Researcher: The target is an addiction module antidote protein from Nitrobacteraceae.

Target sequence: MTKIKQHDAAEYLDSPETIAAYITKALESGDPSLIAMAIGVAARAKGIGEVAEKVGLSRENLYLSLGGEAKPEFSTILKVLQAVEIGLIARPAQNQAASKGEADGLVETVDLLRPHIDSR

Starting binder: SLSEEERERRIEELAARGYSPLAPAFEKRESGEDPEERFRKFLRRIRRQAEILADVLEEKERRAQ

Predicted structure:
Amino acid sequence: MTKIKQHDAAEYLDSPETIAAYITKALESGDPSLIAMAIGVAARAKGIGEVAEKVGLSRENLYLSLGGEAKPEFSTILKVLQAVEIGLIARPAQNQAASKGEADGLVETVDLLRPHIDSR
Amino acid sequence: SLSEEERERRIEELAARGYSPLAPAFEKRESGEDPEERFRKFLRRIRRQAEILADVLEEKERRAQ
Repeated sequence: MTKIKQHDAAEYLDSPETIAAYITKALESGDPSLIAMAIGVAARAKGIGEVAEKVGLSRENLYLSLGGEAKPEFSTILKVLQAVEIGLIARPAQNQAASKGEADGLVETVDLLRPHIDSR
Repeated sequence: SLSEEERERRIEELAARGYSPLAPAFEKRESGEDPEERFRKFLRRIRRQAEILADVLEEKERRAQ
């Protein structure tokens, strides 16, 4: 018997309000890859098999479509949102946040998985 | 509320949890991109997503106080 499943950020999406807030923040980023990935986390929180069935895709295809590298059709996005019971509401755009210019991108791409290097 | 160090630790934990579910699919998918560049982009997206989730959780915790 498996004692512990592999941890998933989806475990933190424990309420409809948290799911909606997460997807809203991803939408505000304006990055299609981040938006798809956030919706993918919501789909996993709901149950990837249940969502795939409702959307009409295989589990593998749904998983890959929302992994951040694919370019899913917008119709797929809408079906997944419906399956996870999230509605979209449009509002006028607010003023853009401060520029996301090159000065703001100082974090290295591999810092999160870099071995501890304090002794090197 | 959270110190910078505590927030960074949370982001790193959330990033690991974001990485683990997607890593098999990422490794399986064929790509024409430079493998190192592709991997760096993947990690950047994982980190950015972890930052967003951290912000959401902090807001949720603040409202609960």

Modeller: All structures and outcomes here are predictions from a model, and real binding may differ.

Researcher: The first step edits the binder's second helix, where I52 rests against target Y22 and K25. Does I52T compromise binding?

Modeller: Yes, predicted binding suffers badly, and the model cannot place the binder reliably. Threonine is smaller and more polar, so it probably covers the tyrosine ring and lysine stem poorly.

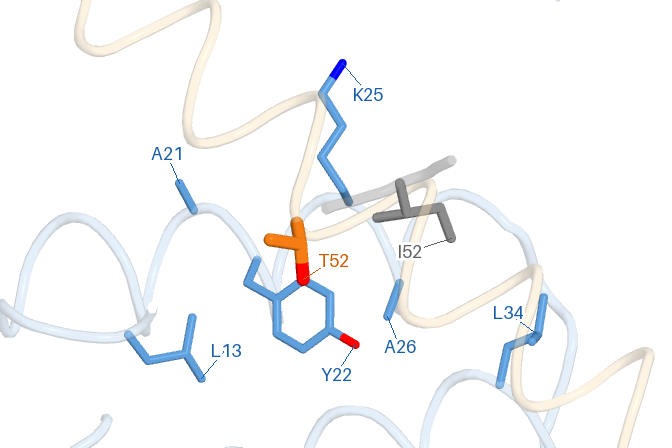
I52T overlaid on the earlier pose near target Y22 and K25, with the old side chain gray, the new one orange and target residues blue. In every panel, a dashed line is a polar contact in that particular model; only those that persist from model to model count as bonds in the text.

Researcher: In the first helix, binder R17 touches target H7, D8, A9 and Y12, with a backbone hydrogen bond to A9 and a salt bridge to E11. Is R17L likely to gain or lose affinity?

Modeller: It is predicted to gain, and becomes the template, the design that later edits build on. Leucine keeps H7, D8 and A9 and gives up the salt bridge. Compact nonpolar packing may matter more here than charge.

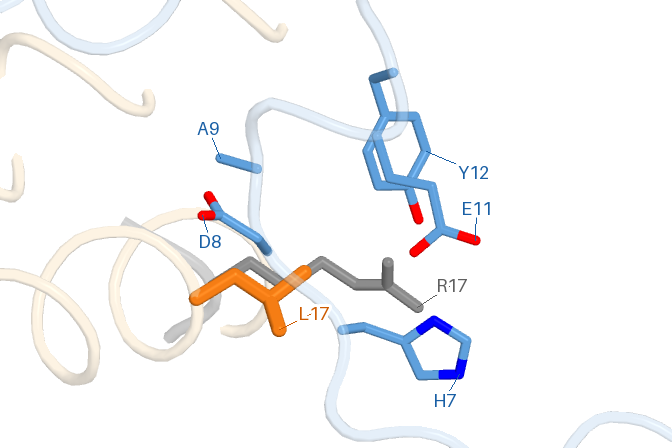
R17L beside target H7, D8, A9 and E11.

Researcher: That leucine lies against target H7, D8 and A9. How does L17Y affect affinity?

Modeller: Computed affinity decreases, so leucine stays. Tyrosine adds target Y12 and a backbone hydrogen bond to A9, so the contacts don't explain the loss. The ring may be too bulky.

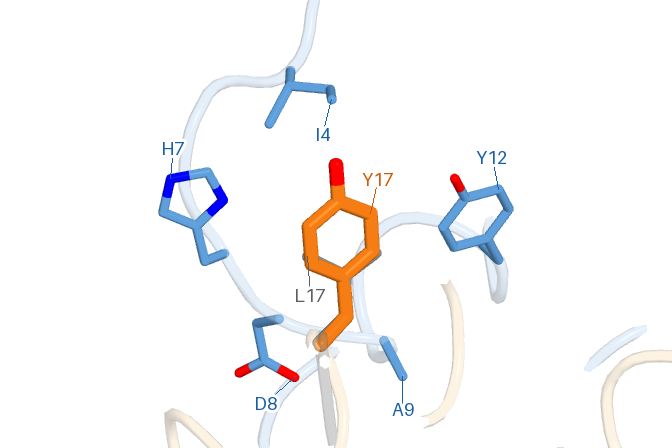
L17Y near target H7, A9 and Y12, with the old binder overlaid on the new pose.

Researcher: Binder P21 touches target D8 and R44, and binder L53 touches target A9 and Y22. Do P21I and L53E together compromise binding?

Modeller: Yes, severely in the prediction, which finds no dependable pose. Losing proline's rigidity or putting a charge on a nonpolar patch could each be responsible.

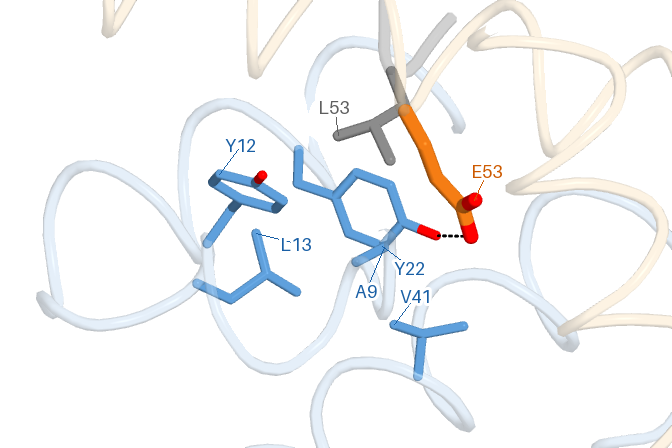
L53E beside target A9 and Y22.

Researcher: Binder Q49, in the second helix, contacts target M37. Should Q49L gain or lose affinity?

Modeller: A large gain is expected, and this becomes the template. Leucine meets target L34, M37 and A38, a greasy patch that probably suits it better than an amide. The pose shifts, bringing binder A25 onto target Y63, binder F42 onto M37, and binder R45 into a salt bridge with target D31.

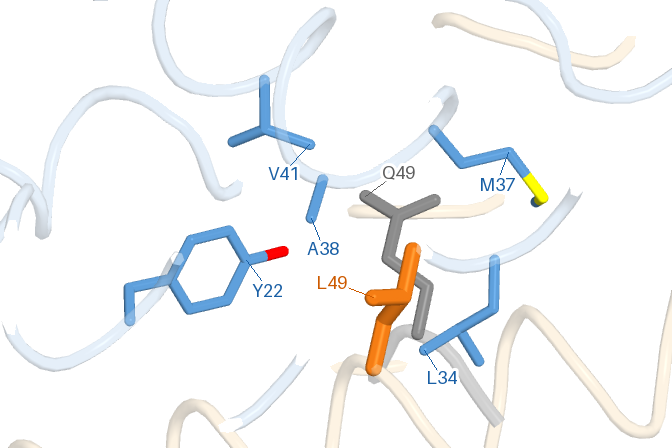
Q49L among target L34, M37 and A38.

Researcher: Binder I52 now touches target Y22, K25 and A26. What is the effect of I52K?

Modeller: Modelled affinity falls sharply. Lysine reaches the same residues, but binder L17 loses the template's backbone hydrogen bond to target A9. A positive charge beside target K25 is probably unwelcome.

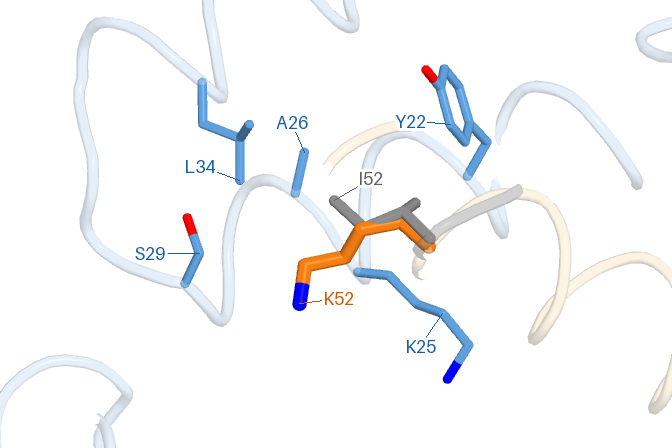
I52K near target Y22, K25 and A26, with the old binder overlaid on the new pose.

Researcher: Binder R38, in the second helix, forms a salt bridge with E69 in a target loop. Does R38L compromise binding?

Modeller: Yes, the predicted loss is large. Leucine makes no lasting contact with the target, which suggests that the charge pair matters.

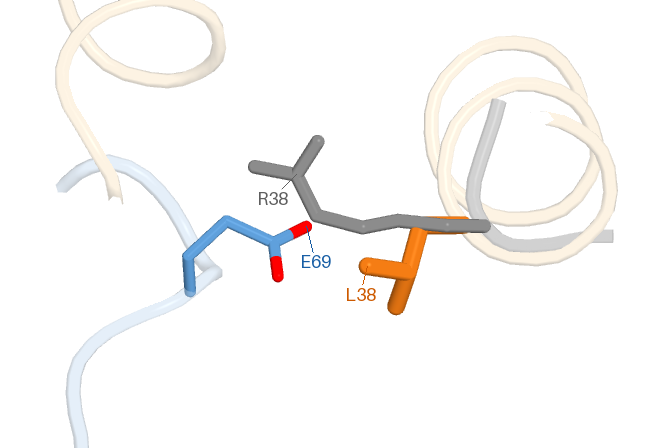
R38L and target E69.

Researcher: Binder L22 grazes target M37, R44, Y63 and G67, while binder L49 sits on target L34, M37 and A38. Is L22F with L49Q likely to gain or lose?

Modeller: It is predicted to lose heavily. Phenylalanine touches target G67, and glutamine leaves the greasy patch to hydrogen-bond with target Y22. The pose shifts, losing backbone bonds to target A9 and Y63. I suspect the reversal at 49, though this step cannot separate the edits.

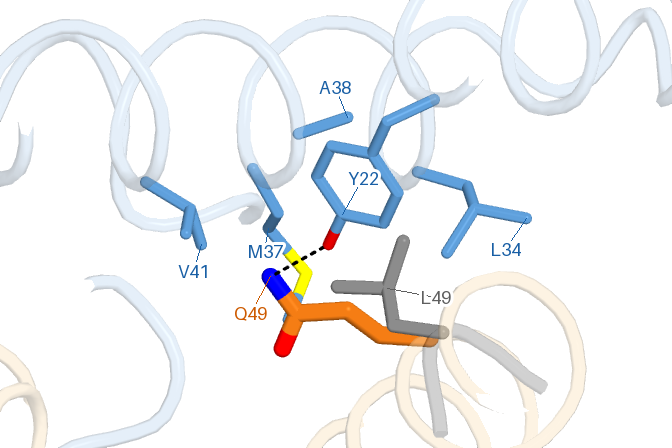
L49Q near target Y22, L34, M37 and A38.

Researcher: Binder A25, in the first helix, touches target Y63 and bonds to it through the backbone. What does A25I do to affinity?

Modeller: Nothing discernible in the model, so the template keeps alanine. Isoleucine contacts target Y63 and L64 without the hydrogen bond, perhaps an even trade.

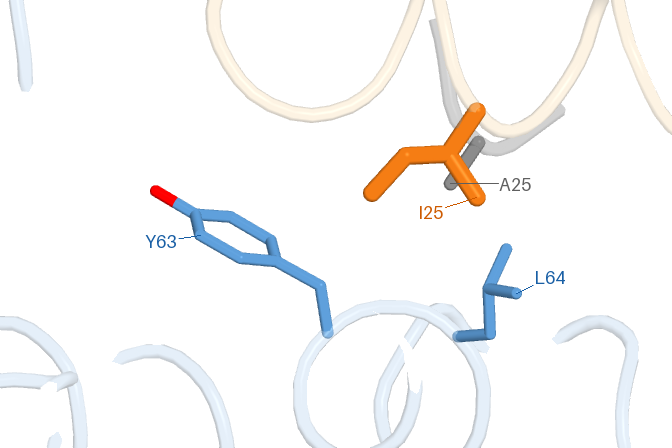
A25I beside target Y63 and L64.

Researcher: Binder F42 leans on target M37. Does F42K compromise binding?

Modeller: Yes, predicted binding is far weaker. Lysine finds no stable partner and the pose moves, pulling binder I46 off M37 and binder A25 off target Y63. The methionine seems to need nonpolar cover.

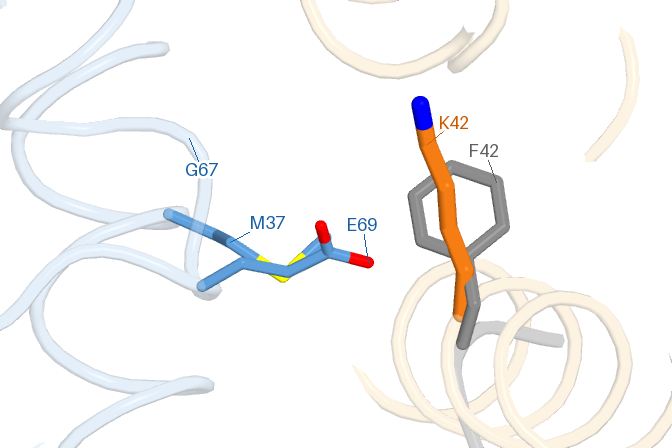
F42K near target M37.

Researcher: Back at binder I52, on target Y22, K25 and A26, would I52W gain or lose affinity?

Modeller: The model expects a loss. Tryptophan also reaches target S29 and L34, but binder L49 loses L34 and binder I46 loses target M37. The large ring may disturb its neighbours' packing.

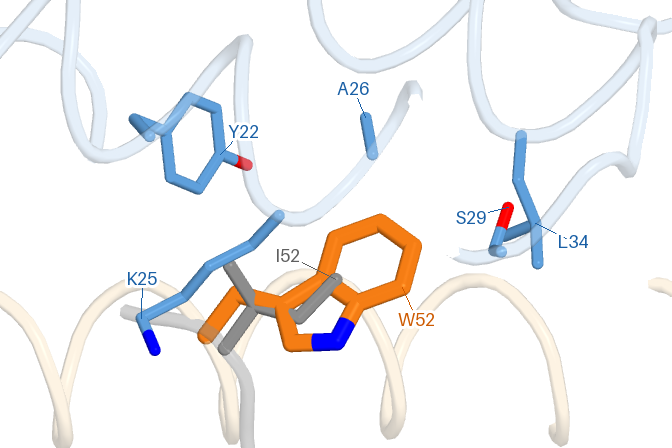
I52W among target Y22, K25, A26, S29 and L34.

Researcher: Binder L17 touches target H7 and A9, bonding to A9's backbone, and binder L53 touches target Y12 and Y22. What is the effect of L17I with L53M?

Modeller: Computed affinity is about level, and neither edit is kept. Isoleucine touches target D8 and A9 without the backbone bond, while methionine adds target A9 and L13. Both preserve nonpolar character, which may explain the tolerance.

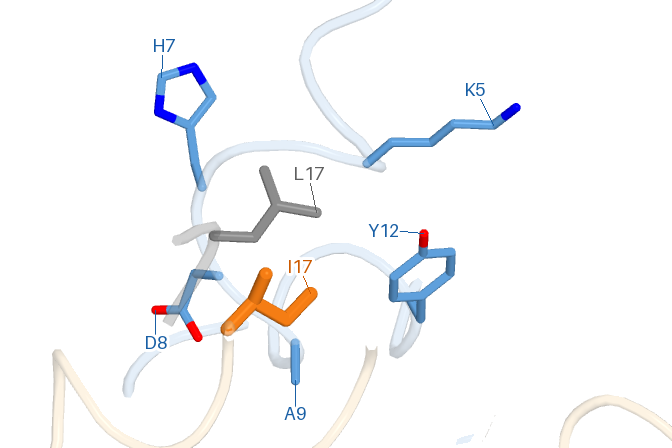
L17I near target H7, D8 and A9.

Researcher: Binder E12, in the first helix, has no lasting target contact, and binder R29, in the loop, touches target E69 and A70. Do E12L and R29T together compromise binding?

Modeller: No, predicted binding improves, and both enter the template. Leucine reaches target T109, threonine keeps E69, and binder P24 settles on target Y63. The added packing may help, but neither edit can be credited alone.

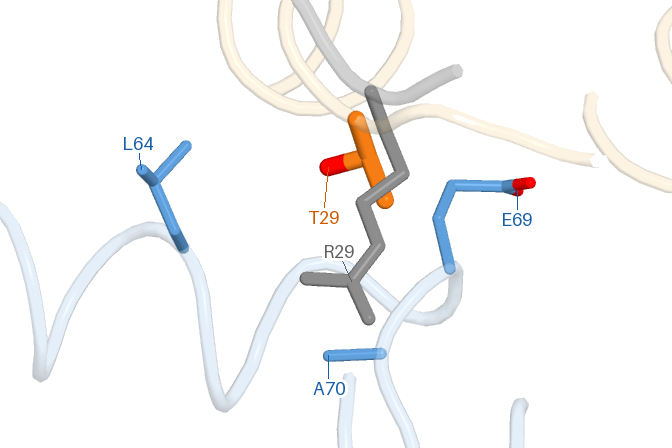
R29T near target E69 and A70, with the old binder overlaid on the new pose.

Researcher: Binder R38 still pairs with target E69. Is R38Q likely to gain or lose affinity?

Modeller: It is predicted to lose. Glutamine only brushes E69, so a neutral polar group apparently cannot replace the positive charge.

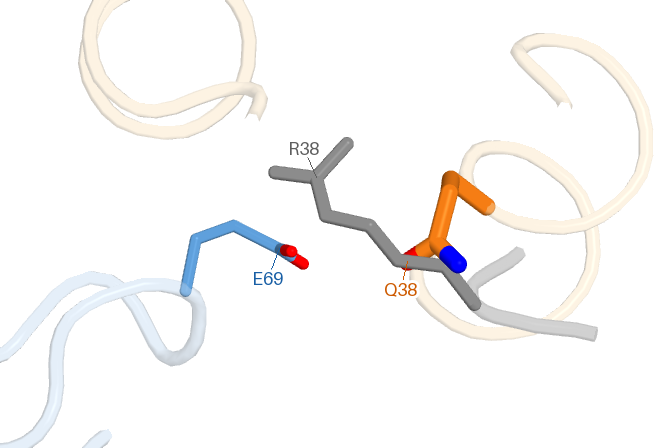
R38Q and target E69.

Researcher: Binder F42 rests on target M37, and binder L43 grazes target L106. How does F42Y with L43H affect affinity?

Modeller: Modelled affinity drops steeply. Tyrosine keeps M37, histidine holds no contact, and the shifted pose loses packing on target T109 and D8 and the backbone bond to A9. Added polarity at either position could be the cause.

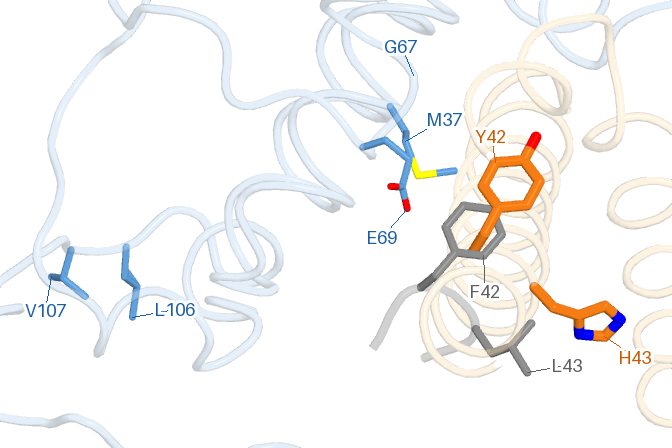
F42Y and L43H near target M37 and L106.

Researcher: Binder L22 lightly touches target M37, R44, Y63 and G67. Does L22F alone compromise binding?

Modeller: No, it matches the template in the prediction and is not kept. The ring packs against target M37, V41 and G67, perhaps offsetting contacts lost elsewhere with target D8, A9 and T109. This points further to L49Q as the trouble in the earlier pair.

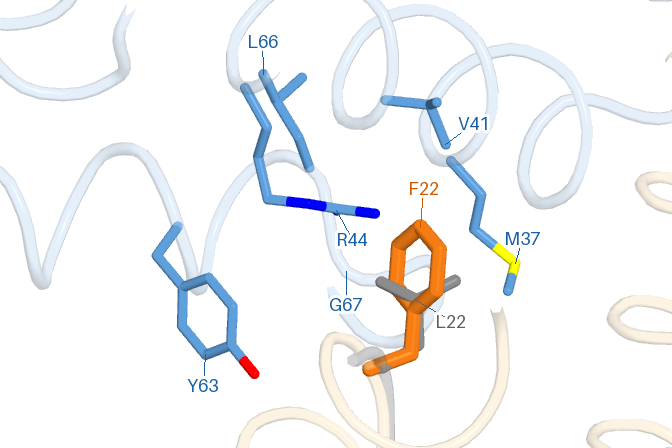
L22F among target M37, V41 and G67.

Researcher: Binder L57, late in the second helix, sits against target Y12. Should L57N gain or lose affinity?

Modeller: A large loss is expected. Asparagine still touches Y12, but the pose shifts and binder L17 leaves target A9. A small amide is probably a poor partner for that ring.

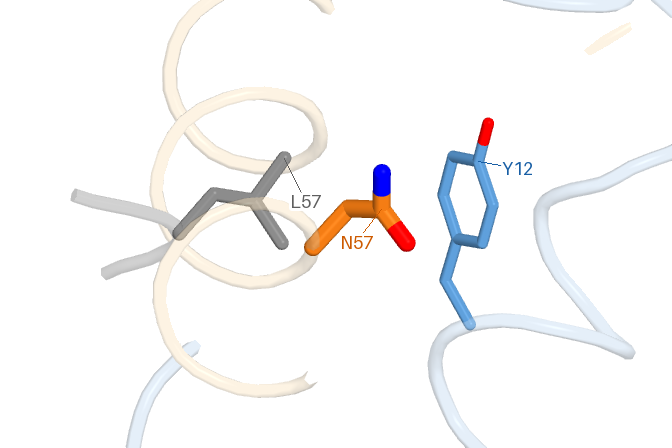
L57N beside target Y12.

Researcher: Binder L17 contacts target H7 and A9, with its backbone bond to A9. What is the effect of L17V?

Modeller: Predicted affinity holds, and leucine stays. Valine retains those interactions and adds target D8, so a smaller aliphatic side chain seems sufficient.

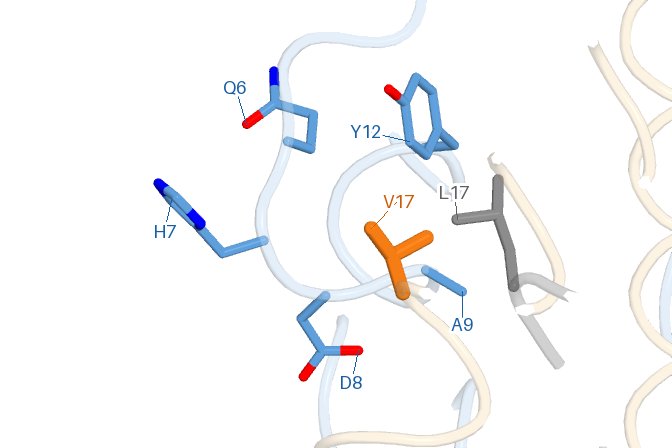
L17V beside target H7, D8 and A9.

Researcher: Returning to binder L57 on target Y12, does L57F compromise binding?

Modeller: Yes, greatly, according to the model. Phenylalanine keeps Y12, but the backbone bond to target A9 and packing on target D8 and T109 disappear. Since asparagine also fares poorly, shape probably matters as well as greasiness.

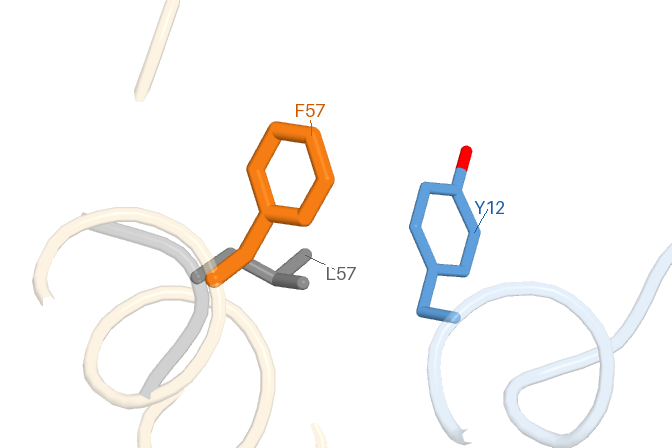
L57F beside target Y12.

Researcher: Which design is best overall?

Modeller: The one carrying E12L, R17L, R29T and Q49L, predicted to bind far better than the start, with a confidently modelled interface.

Final binder: SLSEEERERRILELAALGYSPLAPAFEKTESGEDPEERFRKFLRRIRRLAEILADVLEEKERRAQ

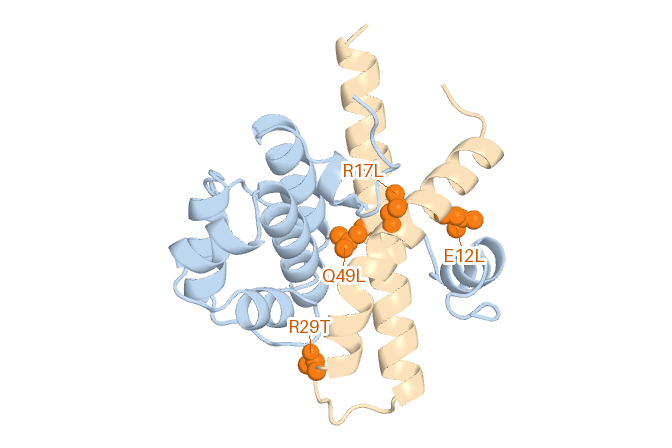
The final complex, with the target pale blue, the binder pale orange and side chains that differ from the start as orange spheres.

Researcher: What does this target want from a binder?

Modeller: The predictions favor a well-fitted nonpolar face on the binder's second helix: L49 on target L34, M37 and A38, F42 on M37, I52 on Y22, K25 and A26, and L57 on Y12. Binder position 17 does best with a compact aliphatic residue against target H7 and A9, and position 38 with arginine to pair with target E69. Binder L12 and T29 are favored as a pair, while positions 22 and 25 tolerate larger nonpolar groups.

The predictions argue against polar or charged replacements at binder positions 42, 49, 52 and 57, against removing the charge at 38, and against aromatic rings at 17, 52 and 57, even where they add contacts.